# Side-chain requirements for a minibinder against an SCP2 domain-containing protein

A largely helical protein surface that mixes nonpolar side chains with amides and carboxylates sets a binder a double problem. It must cover the nonpolar groups closely, and it must supply partners for any polar groups that it shields from water. The site considered here, on an SCP2 domain-containing protein from Actinomycetota, is a surface of this kind.

Target sequence: MQIAYLSADWLAEAASDLSKVVIDPPIDGPPLALDTIVTGDGDPIRFRYMFSGAHVSLVDPEAPVGEEVSVVRITQSRSVATAVASGERSAQEAFLTNDIQLGGEVTRLIQLADLLQQVGDALAPLRARTAF

The binder is a helical miniprotein of 80 residues, with the starting sequence: SSELKEKIDKAISLFKELIKESKSSSFSADDLKKFMKEINEELEKFTEDELEILKKILKNSDDPEIRKIYGIAFTIFFRN

Predicted complex (target, then binder):
């Protein structure tokens, strides 16, 4: 059975899968919030990864963060998000053409680029069951 | 070959510069785009076989700084 990308069910499954992940090595420095905003015709879909120590979780994007939390924002349209997540487009190409926009403390994302690999690996089983 | 080694050294040098410059509080998304364009231009000089050699060198290095480059390259530059 396939789960629609970015549906409530998809996000619930992603949260469950991420809760089992141990980030190795643990992050160095303050916690990182990675805010993802997917725009469309209606209200945007927002979700937030929180990386702290050896842990990653999906958290309420509307909740206040601690004063020392670094925030990086990724903004893209639904069609871009789908194309990148399905492997149809390169995230790199989408970023260079301004179809993905980065904001906030961009230096933290670069310094912790291996976290995105670990998240991607952890979500591979979900990705295999995803309808894009 | 000597040409391949020079290309590998150049690519590693650009990644090291990116890591160094990215530690600045003034580093922006535009700066990142500039580095990505410059690194992509260097990587386009590699054949597919040469890129596989570069990937193995980065992944298997005993130097943790070089292995950090592999993580960045795989995530930002080599990933589909």
């Amino acid at each position: 059975m396939q789960i629609a990308y970015l549906s409530a069910d998809w996000l619930a499954e992603a949260a469950s899968d991420l809760s089992k992940v141990v980030i190795d090595p643990p992050i160095d420095g303050p916690p990182l919030a990675l805010d993802t905003i997917v725009t469309g015709d209606g209200d945007p879909i927002r979700f937030r990864y929180m990386f702290s120590g050896a842990h990653v979780s999906l958290v309420d994007p509307e909740a206040p963060v601690g004063e020392e939390v670094s925030v990086v924002r990724i903004t893209q349209s639904r069609s871009v998000a789908t194309a990148v997540a399905s492997g149809e487009r390169s995230a790199q190409e989408a970023f260079l053409t301004n179809d993905i926009q980065l904001g906030g403390e961009v230096t933290r994302l670069i310094q912790l680029a291996d976290l995105l690999q670990q998240v991607g690996d952890a979500l591979a089983p979900l990705r295999a069951r995803t309808a894009f | 070959s000597s040409e391949l080694k020079e290309k590998i050294d150049k690519a590693i040098s650009l990644f090291k510069e990116l890591i160094k410059e990215s530690k600045s509080s003034s580093f922006s998304a535009d700066d990142l785009k500039k580095f990505m364009k410059e690194i992509n231009e260097e990587l386009e000089k590699f054949t597919e076989d040469e890129l596989e050699i570069l990937k193995k060198i980065l992944k298997n290095s005993d130097d943790p700084e070089i292995r950090k480059i592999y993580g960045i390259a795989f995530t930002i530059f080599f990933r589909n």

All structures and binding outcomes described here are computational predictions, and none has been measured. Each step applies one or more mutations to the current lead, which is the best design up to that point and initially the starting design. Mutations always refer to the binder.

Step 1. The K33N variant is predicted to lose a great deal of affinity. In the starting design, K33 on binder helix 2 lies against target F95 and L96 and forms a hydrogen bond with target N98. With asparagine there, the binder cannot be placed on the target with confidence. Lysine offers a long hydrocarbon stem ending in a polar group, and asparagine is probably too short to serve both purposes. K33 is retained.

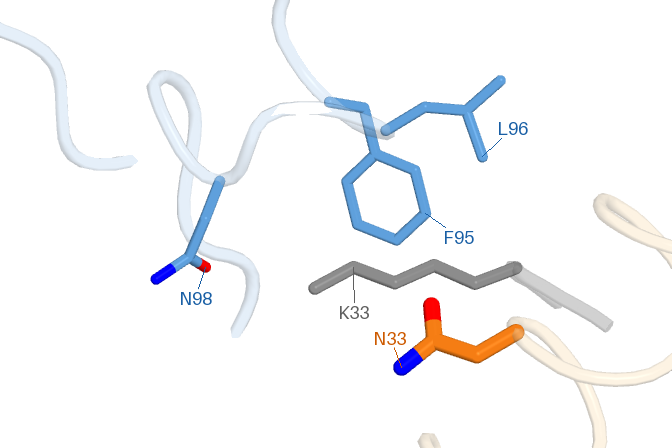
K33N beside target F95, L96 and N98, with the old side chain in gray, the new one in orange and target residues in blue. Each close-up shows one of several predicted models, with close polar atoms joined by dashes; the text follows the consensus of the predictions, so the two can differ.

Step 2. Together, A29V, L51R and I76L render the modelled binder stickier toward the target. On helix 2, V29 keeps the contact that alanine makes with target F95. On helix 4, L76 preserves a backbone hydrogen bond to target Q92 and adds packing against target A113. Position 51, on helix 3, has no stable target contact in either form. Elsewhere, target I110 gains binder L18 and I72 while losing L32, binder Y70 reaches target Q117, and binder F27 leaves target T107. Better nonpolar fit is a plausible cause, although this step cannot apportion the credit. All three mutations are carried forward.

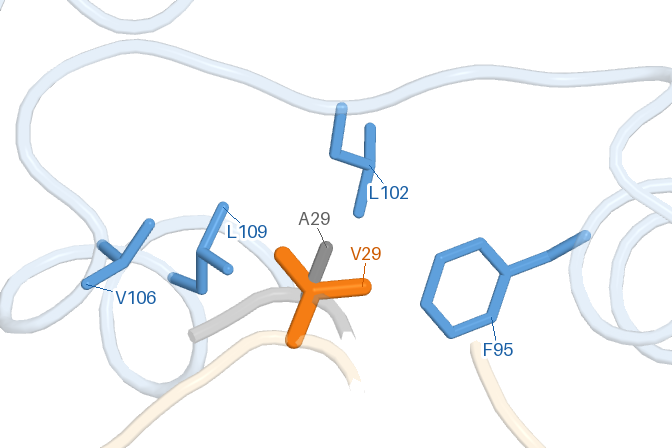
A29V with target F95, L102, V106 and L109.

Step 3. With F27W in place, the binder is predicted to outperform the current lead. F27, in the loop between binder helices 1 and 2, only grazes target V106. Tryptophan rests against target V106 and T107 and forms a hydrogen bond to the V106 backbone, while binder I72 loses its packing with target A113. The indole ring is broader than a phenyl ring and carries an NH donor, which probably suits a patch where a backbone group adjoins nonpolar surface. F27W joins the lead.

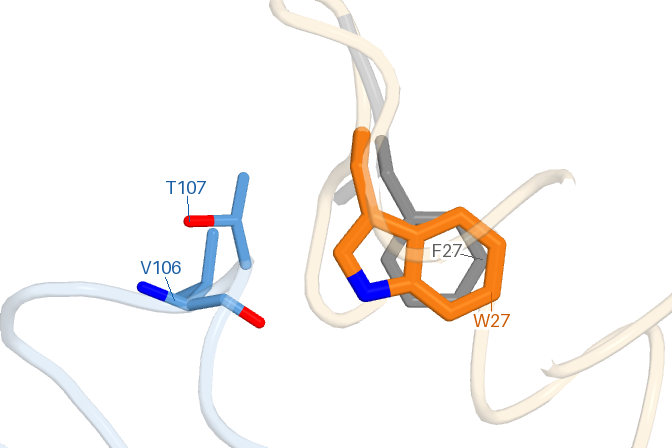
F27W with target V106 and T107.

Step 4. According to the prediction, the variant carrying L18I, R67W and I72V binds far worse than the current lead. Binder L18 (helix 1) and I72 (helix 4) both sit against target I110, which their replacements scarcely reach. W67 gives up the arginine's marginal contacts with target D24 and D114, and binder W27 and T75 lose their hydrogen bonds to the backbone of target V106 and Q117, respectively. Looser packing around I110 may contribute, even though the changes there are chemically conservative. The lead is unchanged.

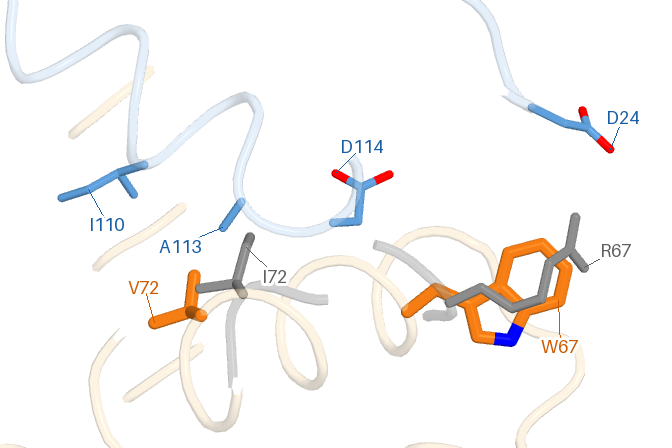
I72V and R67W with target D24, I110, A113 and D114.

Step 5. The combination of I19E, K23R and F78Y is likely a large setback. On binder helix 1, position 19 skims target I110 before and after, and position 23 trades a faint contact with target T107 for one with target D28. Y78 on helix 4 lacks the backbone hydrogen bond that F78 makes to target Q92. A carboxylate near nonpolar I110 may be unfavorable, but these modest contact changes do not fully explain the loss. None of the mutations is kept.

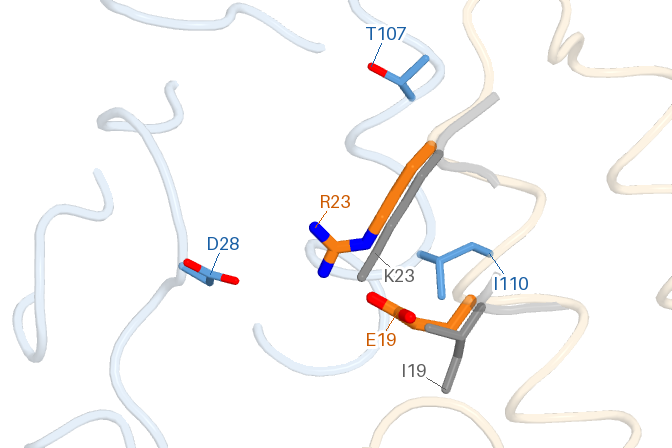
K23R and I19E with target D28, T107 and I110.

Step 6. Against the current lead, the variant with L32F, R67N and K68R loses heavily on computed affinity. On helix 2, L32 meets target F95, whereas F32 also covers target L102, L109 and I110. On helix 4, N67 has no stable partner, and R68 only brushes target Q111, abandoning the lysine's packing with target P25 and salt bridge to target D28. The lost charge pair or crowding by the new ring could be responsible. More extensive nonpolar contact thus does not guarantee a better prediction, and the variant is set aside.

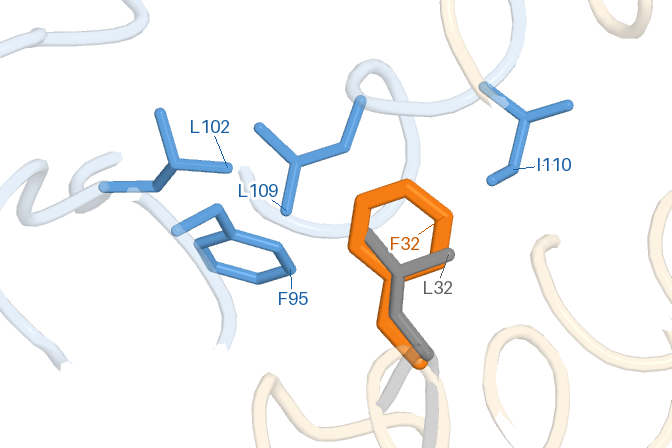
L32F with target F95, L102, L109 and I110.

Step 7. The T75F variant suffers a large drop in predicted affinity. T75 on binder helix 4 fits against target A113, forms hydrogen bonds to the backbone of target A113 and Q117, and bonds through its own backbone to target Q92. Phenylalanine touches target A113, L116 and Q117 but makes none of these bonds. A small hydroxyl-bearing side chain appears to suit this stretch of target backbone better than a large nonpolar ring. T75 stays.

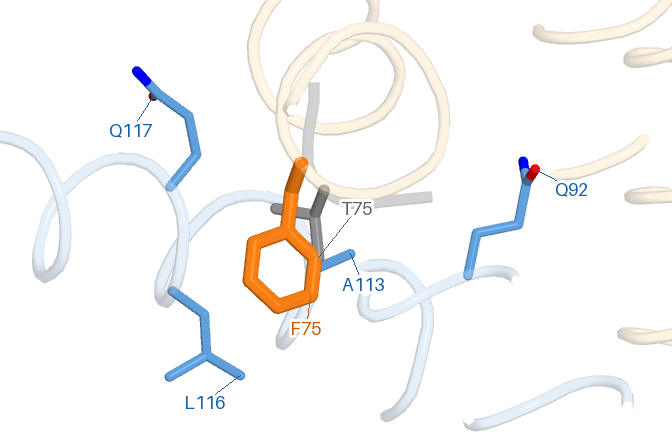
T75F with target Q92, A113, L116 and Q117.

Step 8. S25G renders the binder less sticky toward the target in the prediction. Neither serine nor glycine at this loop position contacts the target consistently, but nearby binder W27 loses its packing against target T107. Glycine allows more backbone conformations, so it may loosen the loop that presents the tryptophan. The lead keeps S25.

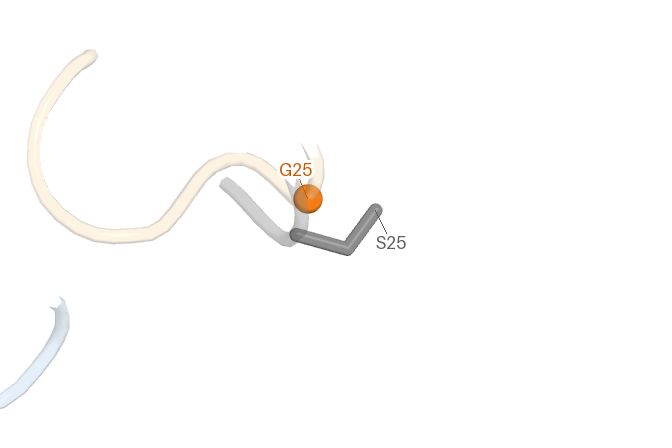
S25G, with no target residue near enough to be drawn.

Step 9. With G71I in place, the binder is expected to underperform the current lead by a wide margin. G71 on helix 4 lies just within reach of target A113, D114 and Q117. Isoleucine presses against D114, and binder L32 and K37 pick up target L109 and L96, respectively. However, binder S22 leaves target I110, W27 leaves target T107, and T75 loses its hydrogen bond to the target A113 backbone. The absence of a side chain at position 71 probably lets helix 4 approach closely. Glycine is retained.

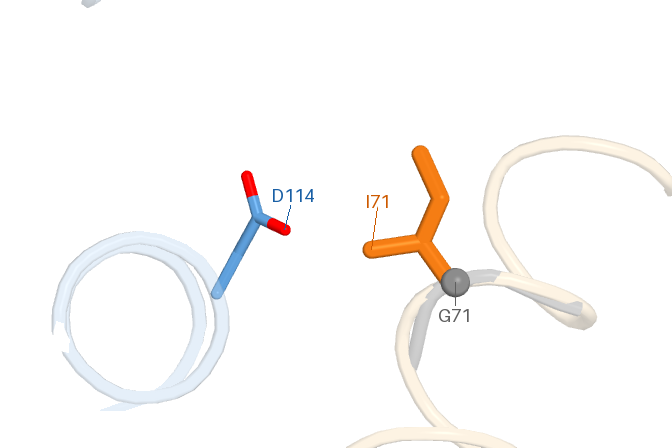
G71I with target D114, the old binder superposed on the new pose.

Step 10. The V29A variant is predicted to bind the target far worse than the current lead. This reversion isolates one mutation from step 2. In the lead, V29 spans target F95 and L102, whereas alanine reaches only F95. Binder T75 also loses its hydrogen bonds to the target backbone, although it gains packing with target Q117, as binder L32 does with target L109. Valine's extra methyl groups seem to fill a nonpolar space and help seat the whole binder. V29 stays.

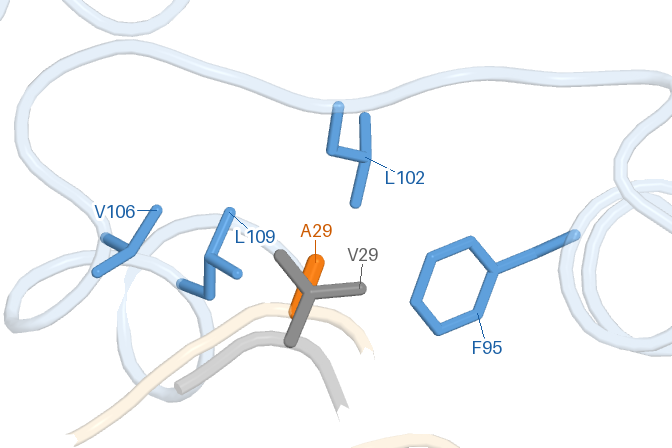
V29A with target F95, L102, V106 and L109.

Step 11. Taken together, R51K, G71S and L76P are likely a major setback. Position 51 still has no stable target contact. S71 meets target A113 and forms hydrogen bonds with target D114 and Q117, while P76 gives up the leucine's packing against A113 and only grazes target A91 and Q92. The binder shifts on the target, separating its L18 from target I110 and its W27 from target V106, although other contacts form with target T107 and I110. Proline lacks a backbone NH and may distort helix 4, but its effect cannot be separated from the others. The lead is unchanged.

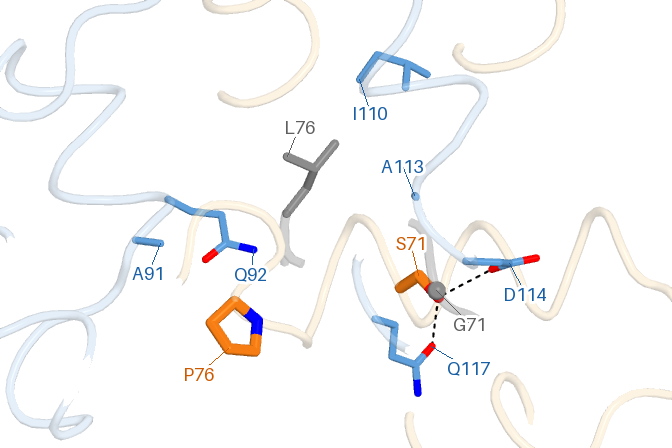
G71S and L76P with target A91, Q92, I110, A113, D114 and Q117.

Step 12. Against the current lead, the variant with S28A, V29Q and I72M loses by a large margin on predicted affinity. Binder loop position 28 remains at the edge of target V106. Q29 keeps contact with target F95 and L102 and adds a hydrogen bond to the L102 backbone, while M72 keeps target I110 and exchanges target D114 for A113. These contacts do not explain the result, though burying a polar amide among nonpolar groups may cost more than the new bond repays. The mutations are discarded.

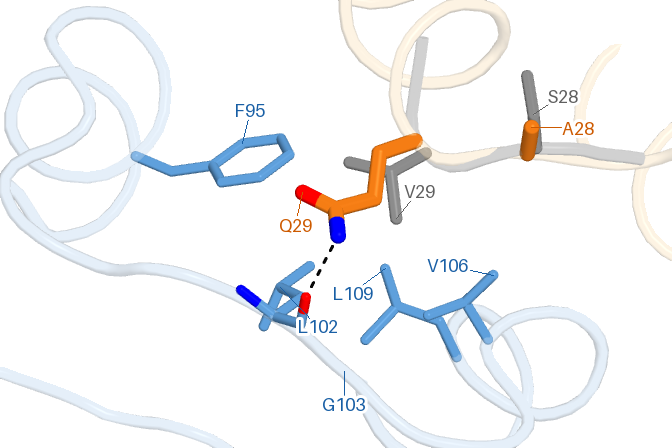
V29Q and S28A with target F95, L102, G103, V106 and L109.

Step 13. The variant combining L18H, R67Q and F78A loses modelled affinity. H18 no longer packs against target I110, Q67 has no stable partner, and A78 lacks the backbone hydrogen bond to target Q92, only skimming target L116. The binder moves, taking its S22 off target I110 and its W27 off target V106, and bringing its R79 close to the like charge of target R127. Loss of a nonpolar partner for I110 is one possible cause. The variant is not carried forward.

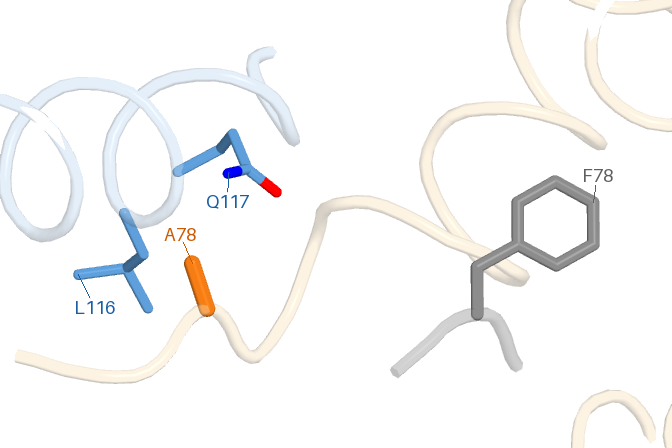
F78A with target L116 and Q117, the old binder superposed on the new pose.

Step 14. S22T, K33W and R67H are predicted to render the binder much less sticky toward the target. In the lead, S22 lies against target I110, K33 engages target F95, L96 and N98, and R67 lightly touches target D24 and D114. The variant has no reliable placement, so its contacts cannot be assessed. Removal of K33 is a reasonable suspect in light of step 1, but the other mutations may contribute. None is kept.

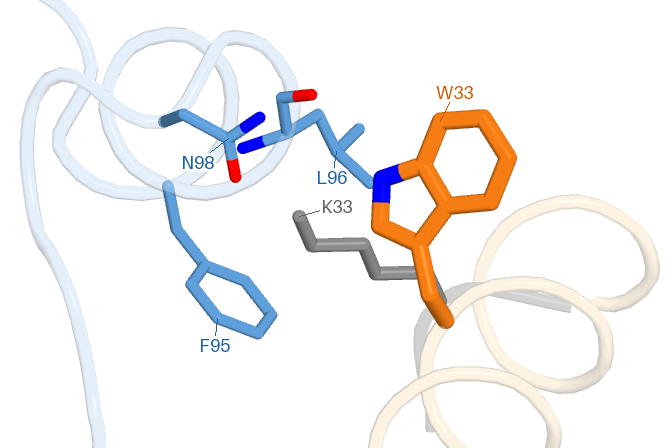
K33W with target F95, L96 and N98, the variant superposed on the earlier design's pose.

Step 15. With K68H in place, the binder outperforms the current lead in the prediction. K68 on helix 4 rests against target P25 and forms a salt bridge with target D28. Histidine instead packs against target D114 and forms a hydrogen bond with it. The compact imidazole ring may be favored because it adds a polar contact on the same helical stretch of the target that binder T75 and L76 engage. A salt bridge is therefore not always the best use of a position. K68H joins the lead.

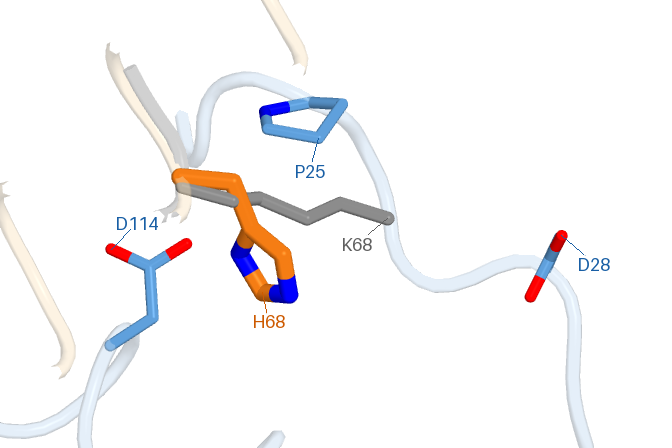
K68H with target P25, D28 and D114.

Step 16. According to the prediction, the variant with R67K, F77T and F78N binds far worse than the current lead. In that lead, R67 forms a salt bridge with target D24, F77 just reaches target Q92, and F78 has no consistent target contact. No dependable arrangement of the complex emerges for the variant. Lysine preserves the charge but not the geometry of arginine, and replacing neighboring phenylalanines with polar residues might disturb the packing of helix 4 within the binder. The cause remains unresolved, and the lead stands.

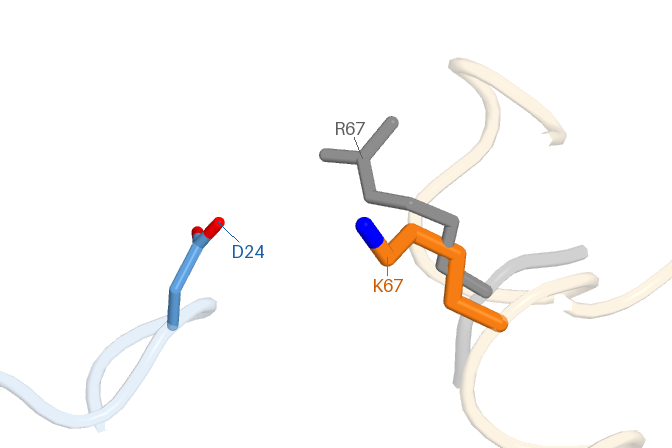
R67K with target D24, the variant superposed on the earlier design's pose.

Step 17. The set K37Q, N40Y and T75F is likely a large setback. On helix 2, position 37 has no stable partner in either form, and Y40 replaces a hydrogen bond to target Q92 with packing against target L96. F75 covers target A113, L116 and Q117 and bonds through its backbone to Q92, but the threonine's hydrogen bonds to the target backbone again disappear. Binder H68 also loses its bond to target D114, and Y70 leaves target Q117. Step 7 suggests that T75F could suffice for the loss, leaving the other mutations unjudged. The variant is dropped.

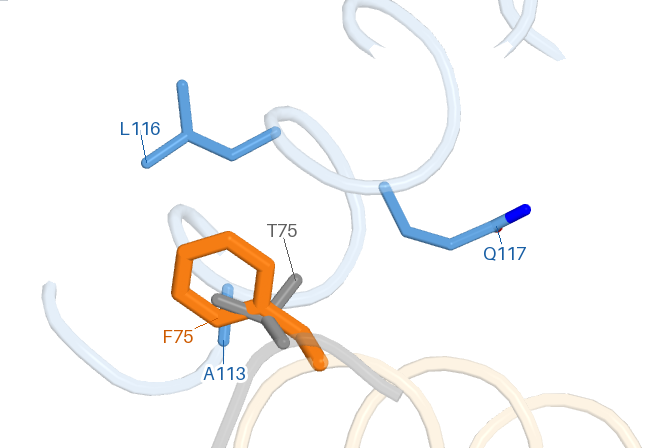
T75F with target A113, L116 and Q117.

Step 18. Against the current lead, the variant with W27L, N40Y and F78N loses heavily on expected affinity. The mutations remove the indole that engages target V106 and T107, the amide that bonds to target Q92, and a phenyl ring without a stable target partner. The variant's position on the target is too uncertain for new contacts to be described. A leucine side chain cannot donate a hydrogen bond, so a cost at position 27 would agree with step 3, but it is not isolated here. The lead is unchanged.

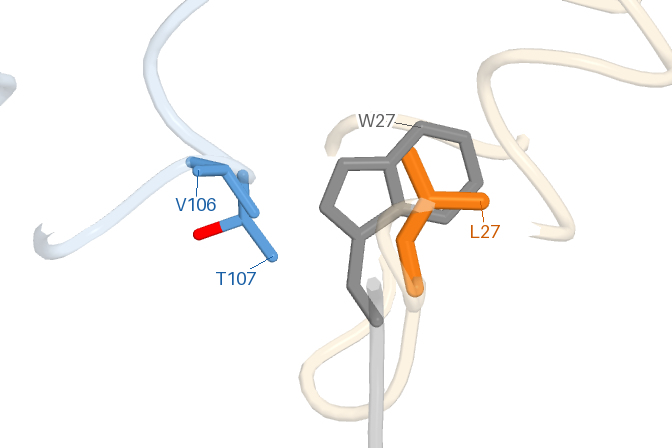
W27L with target V106 and T107.

The best design overall is the lead established in step 15. It carries F27W, A29V, L51R, K68H and I76L, has a confidently modelled interface, and is predicted to bind far better than the starting design.

Final sequence: SSELKEKIDKAISLFKELIKESKSSSWSVDDLKKFMKEINEELEKFTEDEREILKKILKNSDDPEIRHIYGIAFTLFFRN

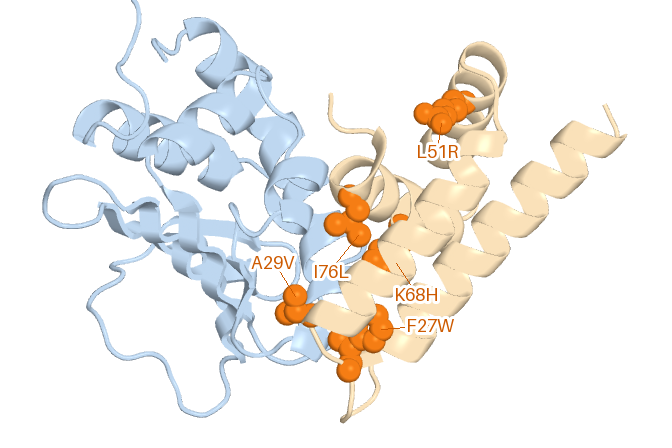
The whole final complex, with the target in pale blue, the binder in pale orange and the side chains that differ from the start as orange spheres.

For this target, the predictions favor closely fitted nonpolar contacts combined with side chains that both pack and form hydrogen bonds. Single mutations give the firmest evidence. On binder helix 2, they favor valine at position 29 against target F95 and L102, and lysine at 33 reaching across target F95 and L96 to N98. In the preceding loop, they favor tryptophan at 27 against target V106 and T107. On helix 4, they favor histidine at 68 for target D114, glycine at 71 where the helix passes close to the target, and threonine at 75 for the backbone of target A113 and Q117.

Other positions are supported only by combined mutations and the final model. Binder L18, S22 and I72 surround target I110, binder L32 and M36 cover target F95, and binder Y70 and F74 lie against target Q117. Binder L76 meets target A113, while N40 and R67 supply polar partners for target Q92 and D24, respectively. R51 has no demonstrated role.

The predictions disfavor large side chains at binder positions 71 and 75, shorter ones at 29 and 33, and glycine at loop position 25. With less certainty, they argue against polar replacements at 18 and 29 and proline within helix 4. Added bulk is generally a poor trade on this surface when it costs hydrogen bonds to the target backbone.